A phenylalanine set among aliphatic side chains marks the site on the target, a DUF3572 family protein from Alphaproteobacteria, where an 88-residue minibinder is modelled. All structures and binding effects described here are predictions, and experiments might show otherwise.

Target sequence: MSIHNSPNLPNPEVIALKALGFLAQDGERFQRFLNLTGIELHAIRGAAADPAFLGGVLDHLLGDQTLLLVFAESEDLAPEQVARARRALPGAIA

Starting binder: MSEEEKRRKELIKAKIENTKKLIRNFYNLIKTNKEEIEEAKEQVEEGEEDAEELKEKIEEKKQMIIDLYEEIKFLKKLLKKYKKEYAQ

Computed backbone of the complex, before any changes:
């Protein structure tokens, strides 16, 4: 059977990096992300190399259904795949 | 190319693209802060009652611009690093 209702999960770090880039494309989205998470600007320096930070990026999306759906559609992902990617990154609460 | 090498290159490519978007966004934030500084300066010149508060906001935005330029400098170095890793 060739049809998949839930495709294999792409690399969770790649998904999270794309999520960070998605936020960075829009100044208002980016500022809201920093404000709601309390992340300081200088912390962005290490974000791409920090899987725990990347997990936090996905937490932000998962806490905002509208933003999550826009991101997921833009990446041709099911919202459930974003949640699965979050669980594969450090800091997930079981 | 092996599957492991494909996954490595995919991750580095995502880091490159993310870093480019951050740099672009930070330049846009600098532009916005500069515009807001000019707007605030006009309000001070017009004699707004909040002149001292406006001057403090201006200084905060000037510092944000300095910080953004420093972050862009770092991100550009990081971008070169990732591009080098991608080519290897």
């Amino acid at each position: 059977m060739s049809i998949h209702n839930s495709p294999n999960l792409p690399n969770p770090e790649v998904i999270a990096l794309k999520a960070l880039g998605f936020l960075a494309q829009d100044g208002e989205r980016f500022q809201r992300f920093l404000n709601l998470t309390g992340i300081e600007l200088h912390a962005i320096r290490g974000a791409a190399a920090d899987p725990a930070f990347l997990g936090g990026v996905l937490d932000h999306l998962l806490g905002d259904q509208t933003l999550l759906l826009v991101f997921a559609e833009s990446e041709d992902l099911a919202p459930e795949q974003v949640a699965r990617a979050r669980r594969a990154l450090p800091g997930a609460i079981a | 190319m092996s599957e492991e090498e494909k996954r490595r290159k995919e991750l580095i490519k995502a880091k490159i693209e993310n870093t480019k978007k951050l740099i672009r966004n930070f330049y846009n934030l600098i532009k916005t802060n500069k515009e807001e500084i000019e707007e605030a300066k006009e309000q001070v010149e017009e004699g707004e009652e909040d002149a001292e508060e406006l001057k403090e906001k201006i200084e905060e935005k000037k510092q944000m611009i300095i910080d953004l330029y420093e972050e862009i400098k770092f991100l550009k170095k990081l971008l070169k690093k990732y591009k080098k890793e991608y080519a290897q």

The binder's first helix runs from target V14 and L17 to that phenylalanine, F30, while its second meets target L41, H42 and R45. Substitutions are always in the binder, and each mutant is compared with the parent, the best design so far.

The first mutant combines K to E at position 21, F to M at 26, L to T at 29 and F to K at 74. The original residues touch, respectively, target G21 and Q25; F30 and L41; Q31; and R45. The calculation is indifferent, and the parent stays. Binder E21 keeps the same neighbors, M26 loses target F30, T29 has no steady partner, and K74 sits near the like-charged target R45. New packing elsewhere on target F30 and R45 may offset these costs.

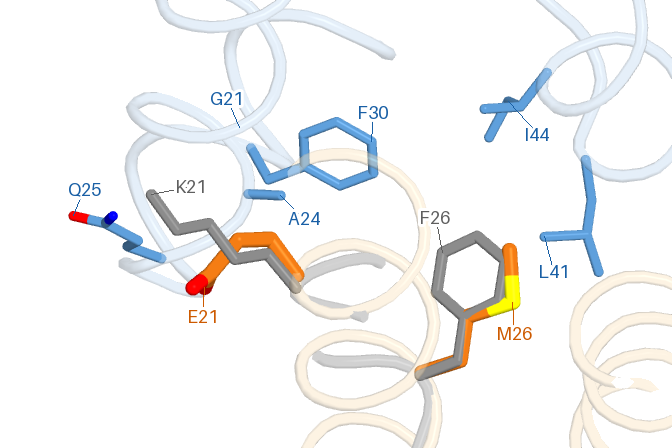
K to E at position 21 and F to M at 26, with old side chains gray, new ones orange, and target residues, including Q25, F30 and L41, blue. In every panel, a dashed line is a polar contact in that particular model; only those that persist from model to model count as bonds in the text.

K to R at position 21 alters a first-helix residue resting on target G21 and Q25. It is disfavored by the calculation. The arginine forms a salt bridge with target E75, but the binder shifts and loses some packing on target E13, V14 and L17, which may outweigh its gains.

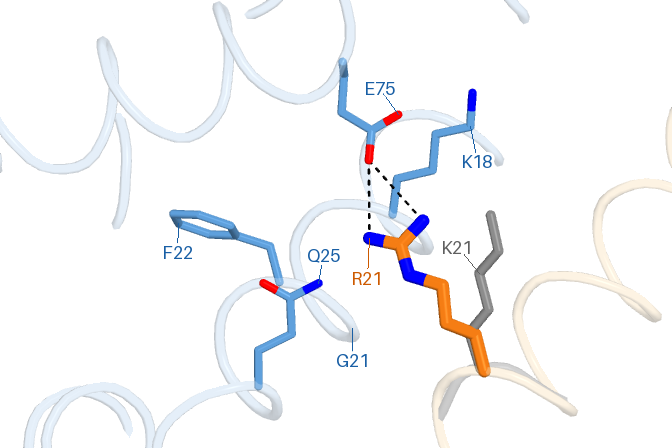
K to R at position 21 near target G21, Q25 and E75, with the old binder laid onto the new pose.

Y to L at position 82 replaces a second-helix ring that only grazes target A48 and A49. The calculation strongly disfavors it. The leucine makes no lasting contact, and binder E71 loses its packing on target R45. These small changes do not explain so large an effect.

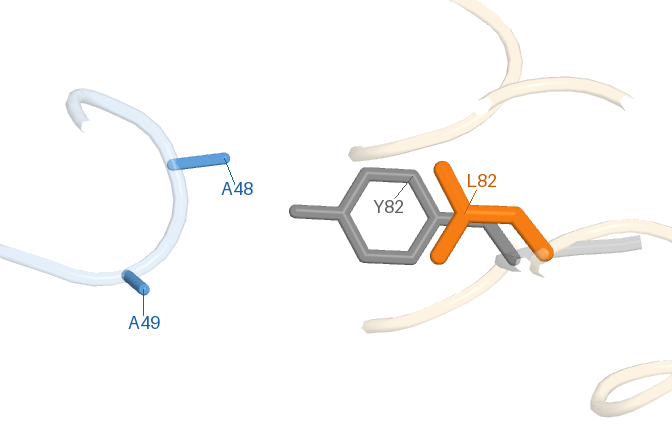
Y to L at position 82, beside target A48 and A49.

Next come A to G at position 14, N to E at 18, A to I at 51 and F to E at 74. Binder A14 lies on target V14 and L17, while N18 touches target L17 and L20 and hydrogen-bonds to the G21 backbone. Binder A51 has no steady partner, and F74 meets target R45. This mutant is favored and becomes the parent. In a shifted pose, binder E18 forms a salt bridge with target K18, and binder K15 forms one with target E13. Binder G14 only brushes target V14, I51 remains off the interface, and E74 stays against target R45. Charge pairing plausibly helps, though no substitution is isolated here.

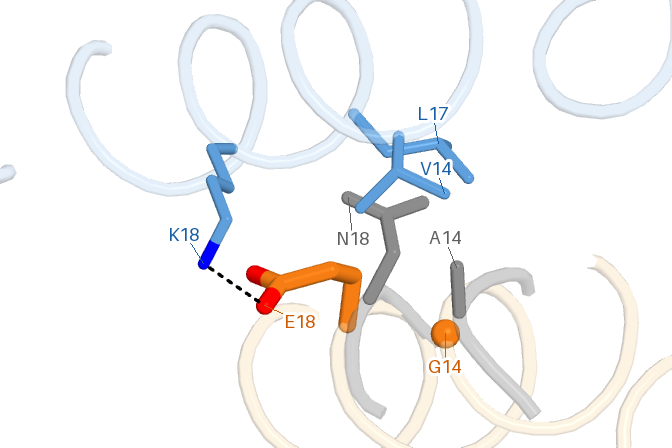
N to E at position 18 and A to G at 14 near target V14, L17 and K18, with the old binder laid onto the new pose.

K to N at position 15 is then joined by L to A at 29, L to Y at 68 and E to R at 74. Binder K15 pairs with target E13 and touches L17, L29 covers target A24, D26 and F30, and L68 and E74 meet target L41 and R45, respectively. The set is strongly disfavored, and no reliable pose emerges. Removing a salt bridge and placing arginine near target R45 could both contribute.

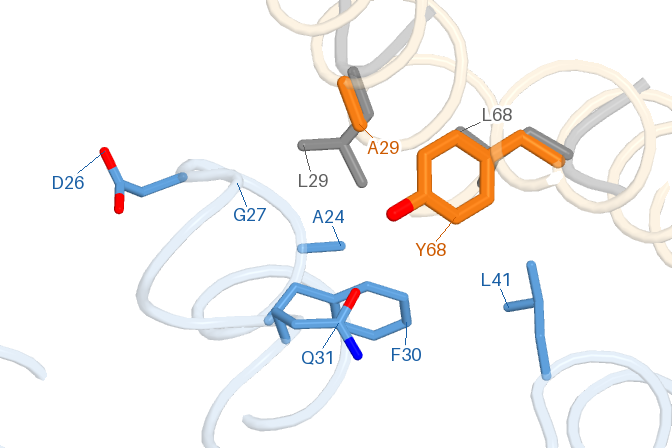
L to A at position 29 and L to Y at 68, overlaid on the parent's pose near target A24, F30 and L41.

Another mutant carries F to S at position 26, E to Y at 70, E to R at 74 and L to F at 78. Binder F26 rests on target A24 and F30, and E74 on target R45. Binder E70 and L78 graze that arginine, with L78 also near target A48. The calculation weighs heavily against this mutant and cannot place it confidently. Loss of aromatic packing on target F30 is one possible cause.

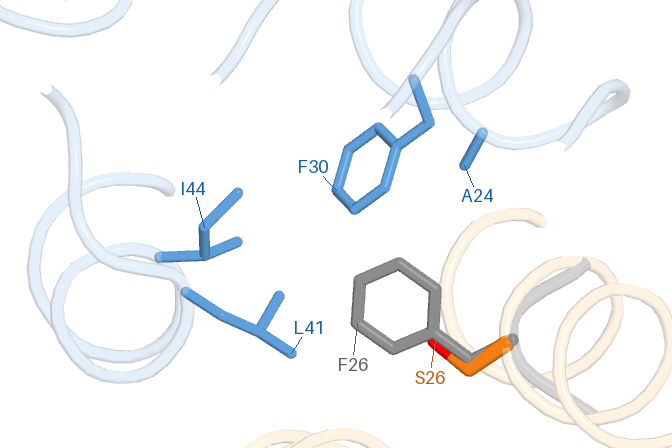
F to S at position 26, overlaid on the parent's pose near target A24, F30, L41 and I44.

L to N at position 29 puts a short amide where leucine contacts target A24, D26 and F30. The substitution is disfavored. Asparagine only skims target A24, G27 and F30, suggesting that it surrenders nonpolar packing without a compensating hydrogen bond.

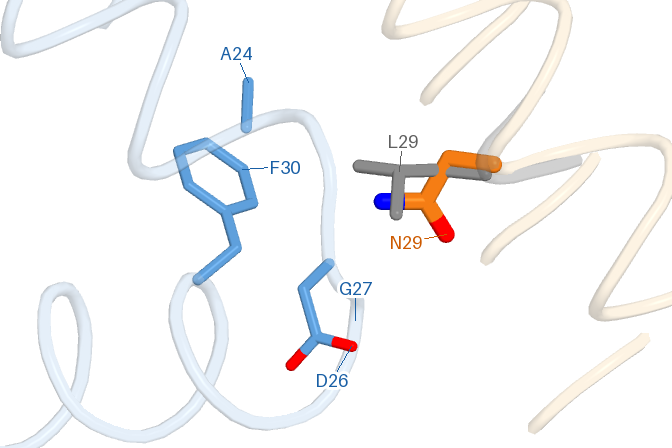
L to N at position 29, with target A24, D26, G27 and F30.

L to Y at position 22 is combined with L to N at 29, E to K at 74 and Y to L at 82. Binder L22 sits on target L20, L29 on the patch around target F30, and E74 on target R45, while Y82 brushes target A48 and A49. Strongly disfavored, the mutant has no dependable pose. The substitutions at 29 and 82 each fare poorly alone, and tyrosine may add crowding near target L20.

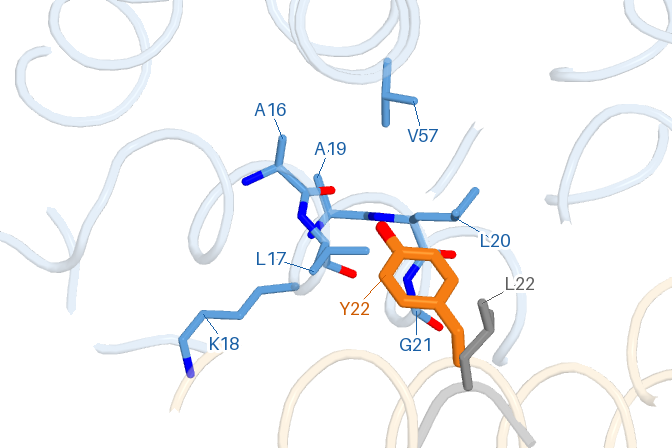
L to Y at position 22, overlaid on the parent's pose near target L17, L20 and G21.

A further mutant has K to T at position 15, L to K at 22, N to G at 25 and L to R at 78. Binder K15 engages target E13 and L17, and L22 meets target L20. Binder N25 hydrogen-bonds to the target G21 backbone and touches A24 and Q25, while L78 grazes target R45 and A48. The calculation strongly disfavors the combination and leaves its placement uncertain. Charge against a nonpolar patch, a lost salt bridge and a helix-loosening glycine are all plausible causes.

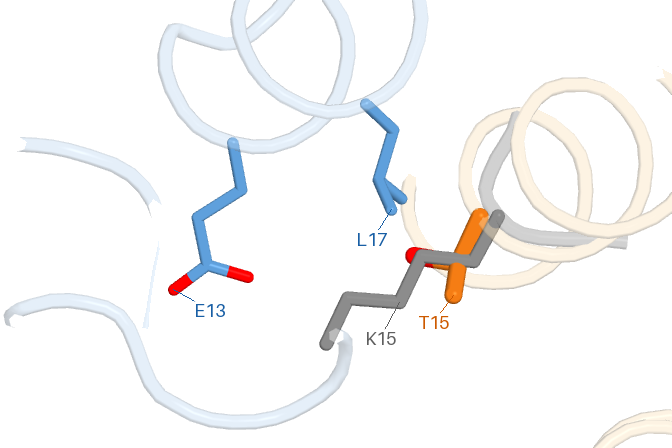
K to T at position 15, overlaid on the parent's pose near target E13 and L17.

L to Q at position 29 again replaces the leucine lying on target A24, D26 and F30. The calculation favors it, and it is carried forward. Glutamine hydrogen-bonds to the target A24 backbone while packing against G27 and F30. One methylene longer than asparagine, it apparently has the reach to do both.

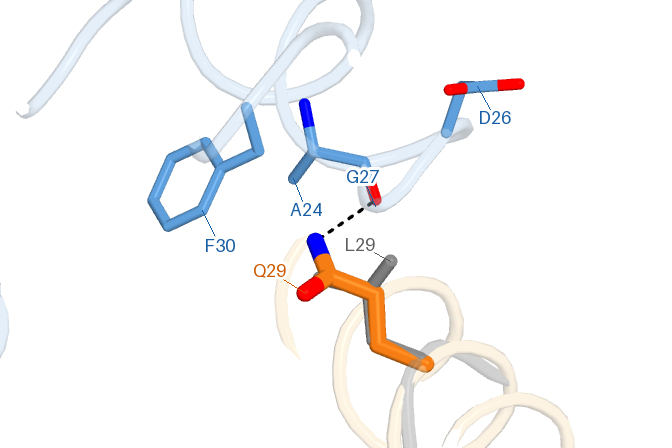
L to Q at position 29, with target A24, D26, G27 and F30.

E to G at position 71 removes a second-helix side chain that touches target L41, H42 and R45, with both a salt bridge to R45 and a hydrogen bond to its backbone. This mutant is favored and becomes the parent. Glycine makes only glancing contact with target L41 and I44. Binder L75 now reaches target I44, F26 trades target I44 for L41, and K15 adds packing on target E13. Removing bulk may let the surrounding nonpolar residues settle well enough to repay the lost polar bonds.

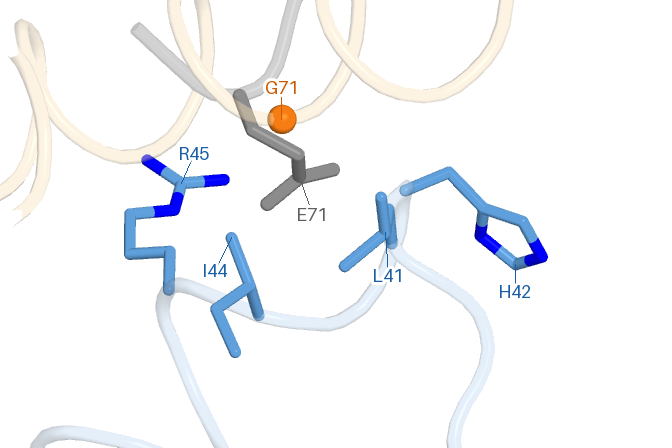
E to G at position 71, with target L41, H42, I44 and R45.

N to A at position 25 trims the residue that bonds to the target G21 backbone and lies against A24 and Q25. It is neither favored nor disfavored, so the parent stays. Alanine retains the packing without the hydrogen bond, which may contribute little or be offset by alanine's preference for helices.

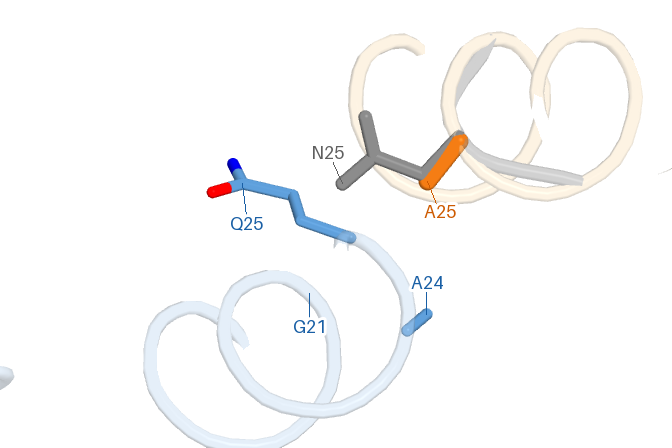
N to A at position 25, with target G21, A24 and Q25.

E to H at position 70 changes a residue that now leans on target H42. The calculation shows no real preference, and glutamate is kept. Histidine finds no steady partner, suggesting that this contact is dispensable.

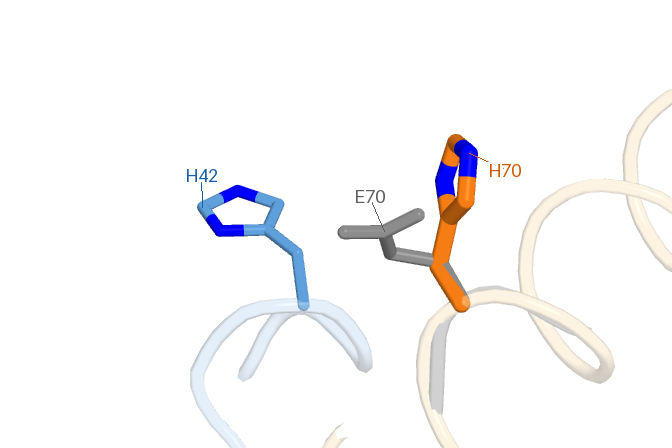
E to H at position 70, beside target H42.

E to T at position 18 replaces the glutamate that touches target L17 and pairs with target K18. It is strongly disfavored by the calculation. Threonine hydrogen-bonds to the target L17 backbone and contacts L17, L20 and G21. The binder shifts, regaining some contacts of the starting design but losing the salt bridge from its K15 to target E13. Binder E18 thus appears to hold a pose that allows both charge pairs.

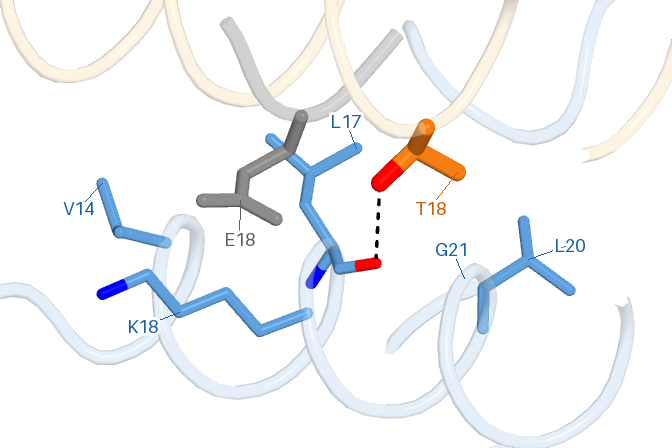
E to T at position 18 near target L17, K18, L20 and G21, with the old binder laid onto the new pose.

L to F at position 68 enlarges a second-helix residue resting on target L41. The predicted result is about the same, and leucine stays. The ring reaches target F30 as well, but binder Q29 loses that contact and N25 loses target Q25, so the gains and losses may cancel.

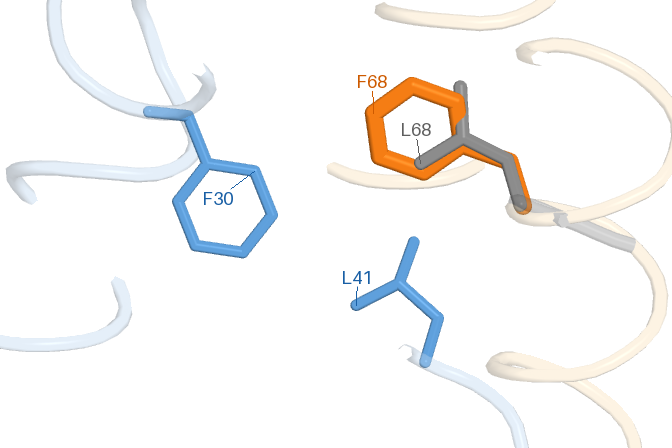
L to F at position 68, with target F30 and L41.

L to R at position 22 comes with M to F at 64, D to E at 67 and E to M at 70. Binder L22, D67 and E70 touch target L20, L41 and H42, respectively, and M64 skims target F30, Q31, L34 and L41. The calculation strongly disfavors the mutant and finds no trustworthy pose. Arginine may suit the nonpolar surroundings of target L20 poorly, but its effect cannot be separated from the others.

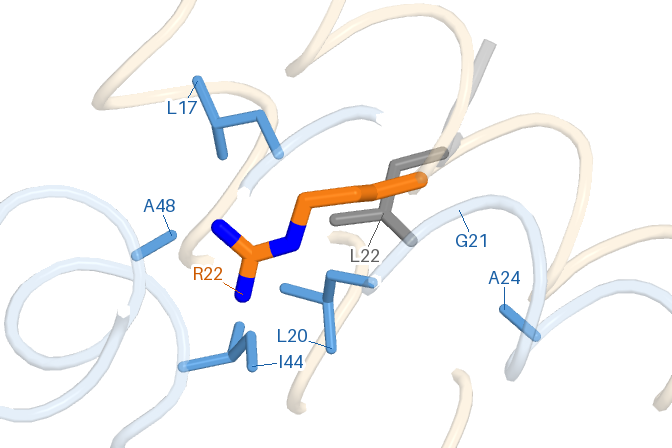
L to R at position 22, overlaid on the parent's pose near target L17, L20, A24 and I44.

The best design carries A to G at position 14, N to E at 18, L to Q at 29, A to I at 51, E to G at 71 and F to E at 74. It is strongly favored over the start, and its interface is predicted with confidence.

Final binder: MSEEEKRRKELIKGKIEETKKLIRNFYNQIKTNKEEIEEAKEQVEEGEEDIEELKEKIEEKKQMIIDLYEGIKELKKLLKKYKKEYAQ

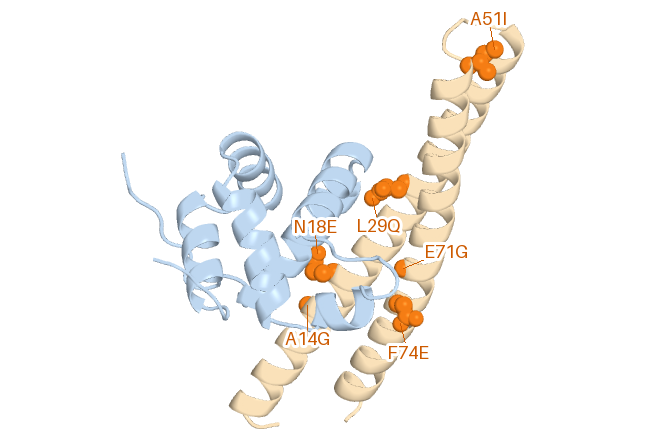
The final complex, with the target pale blue, the binder pale orange and side chains that differ from the start as orange spheres.

The predictions favor a first helix with complementary charges: glutamate at binder position 18 for target K18, the best-supported requirement, and lysine at 15 for target E13. Farther along, binder L22 covers target L20, and F26 covers target A24, F30 and L41. Nonpolar side chains seem suitable at both, though neither is varied alone. Position 29 prefers glutamine, which can reach the target A24 backbone while still packing.

On the second helix, the predictions favor glycine over glutamate at 71, with nonpolar residues at 68 and 75 against target L41 and I44. They also favor tyrosine over leucine at 82, for unclear reasons, while tolerating alanine at 25, phenylalanine at 68 and histidine at 70. They argue against threonine at 18, arginine at 21 and asparagine at 29. Charged or bulkier residues at 22 and positive charge at 74, near target R45, also merit caution, although that evidence comes only from combined substitutions.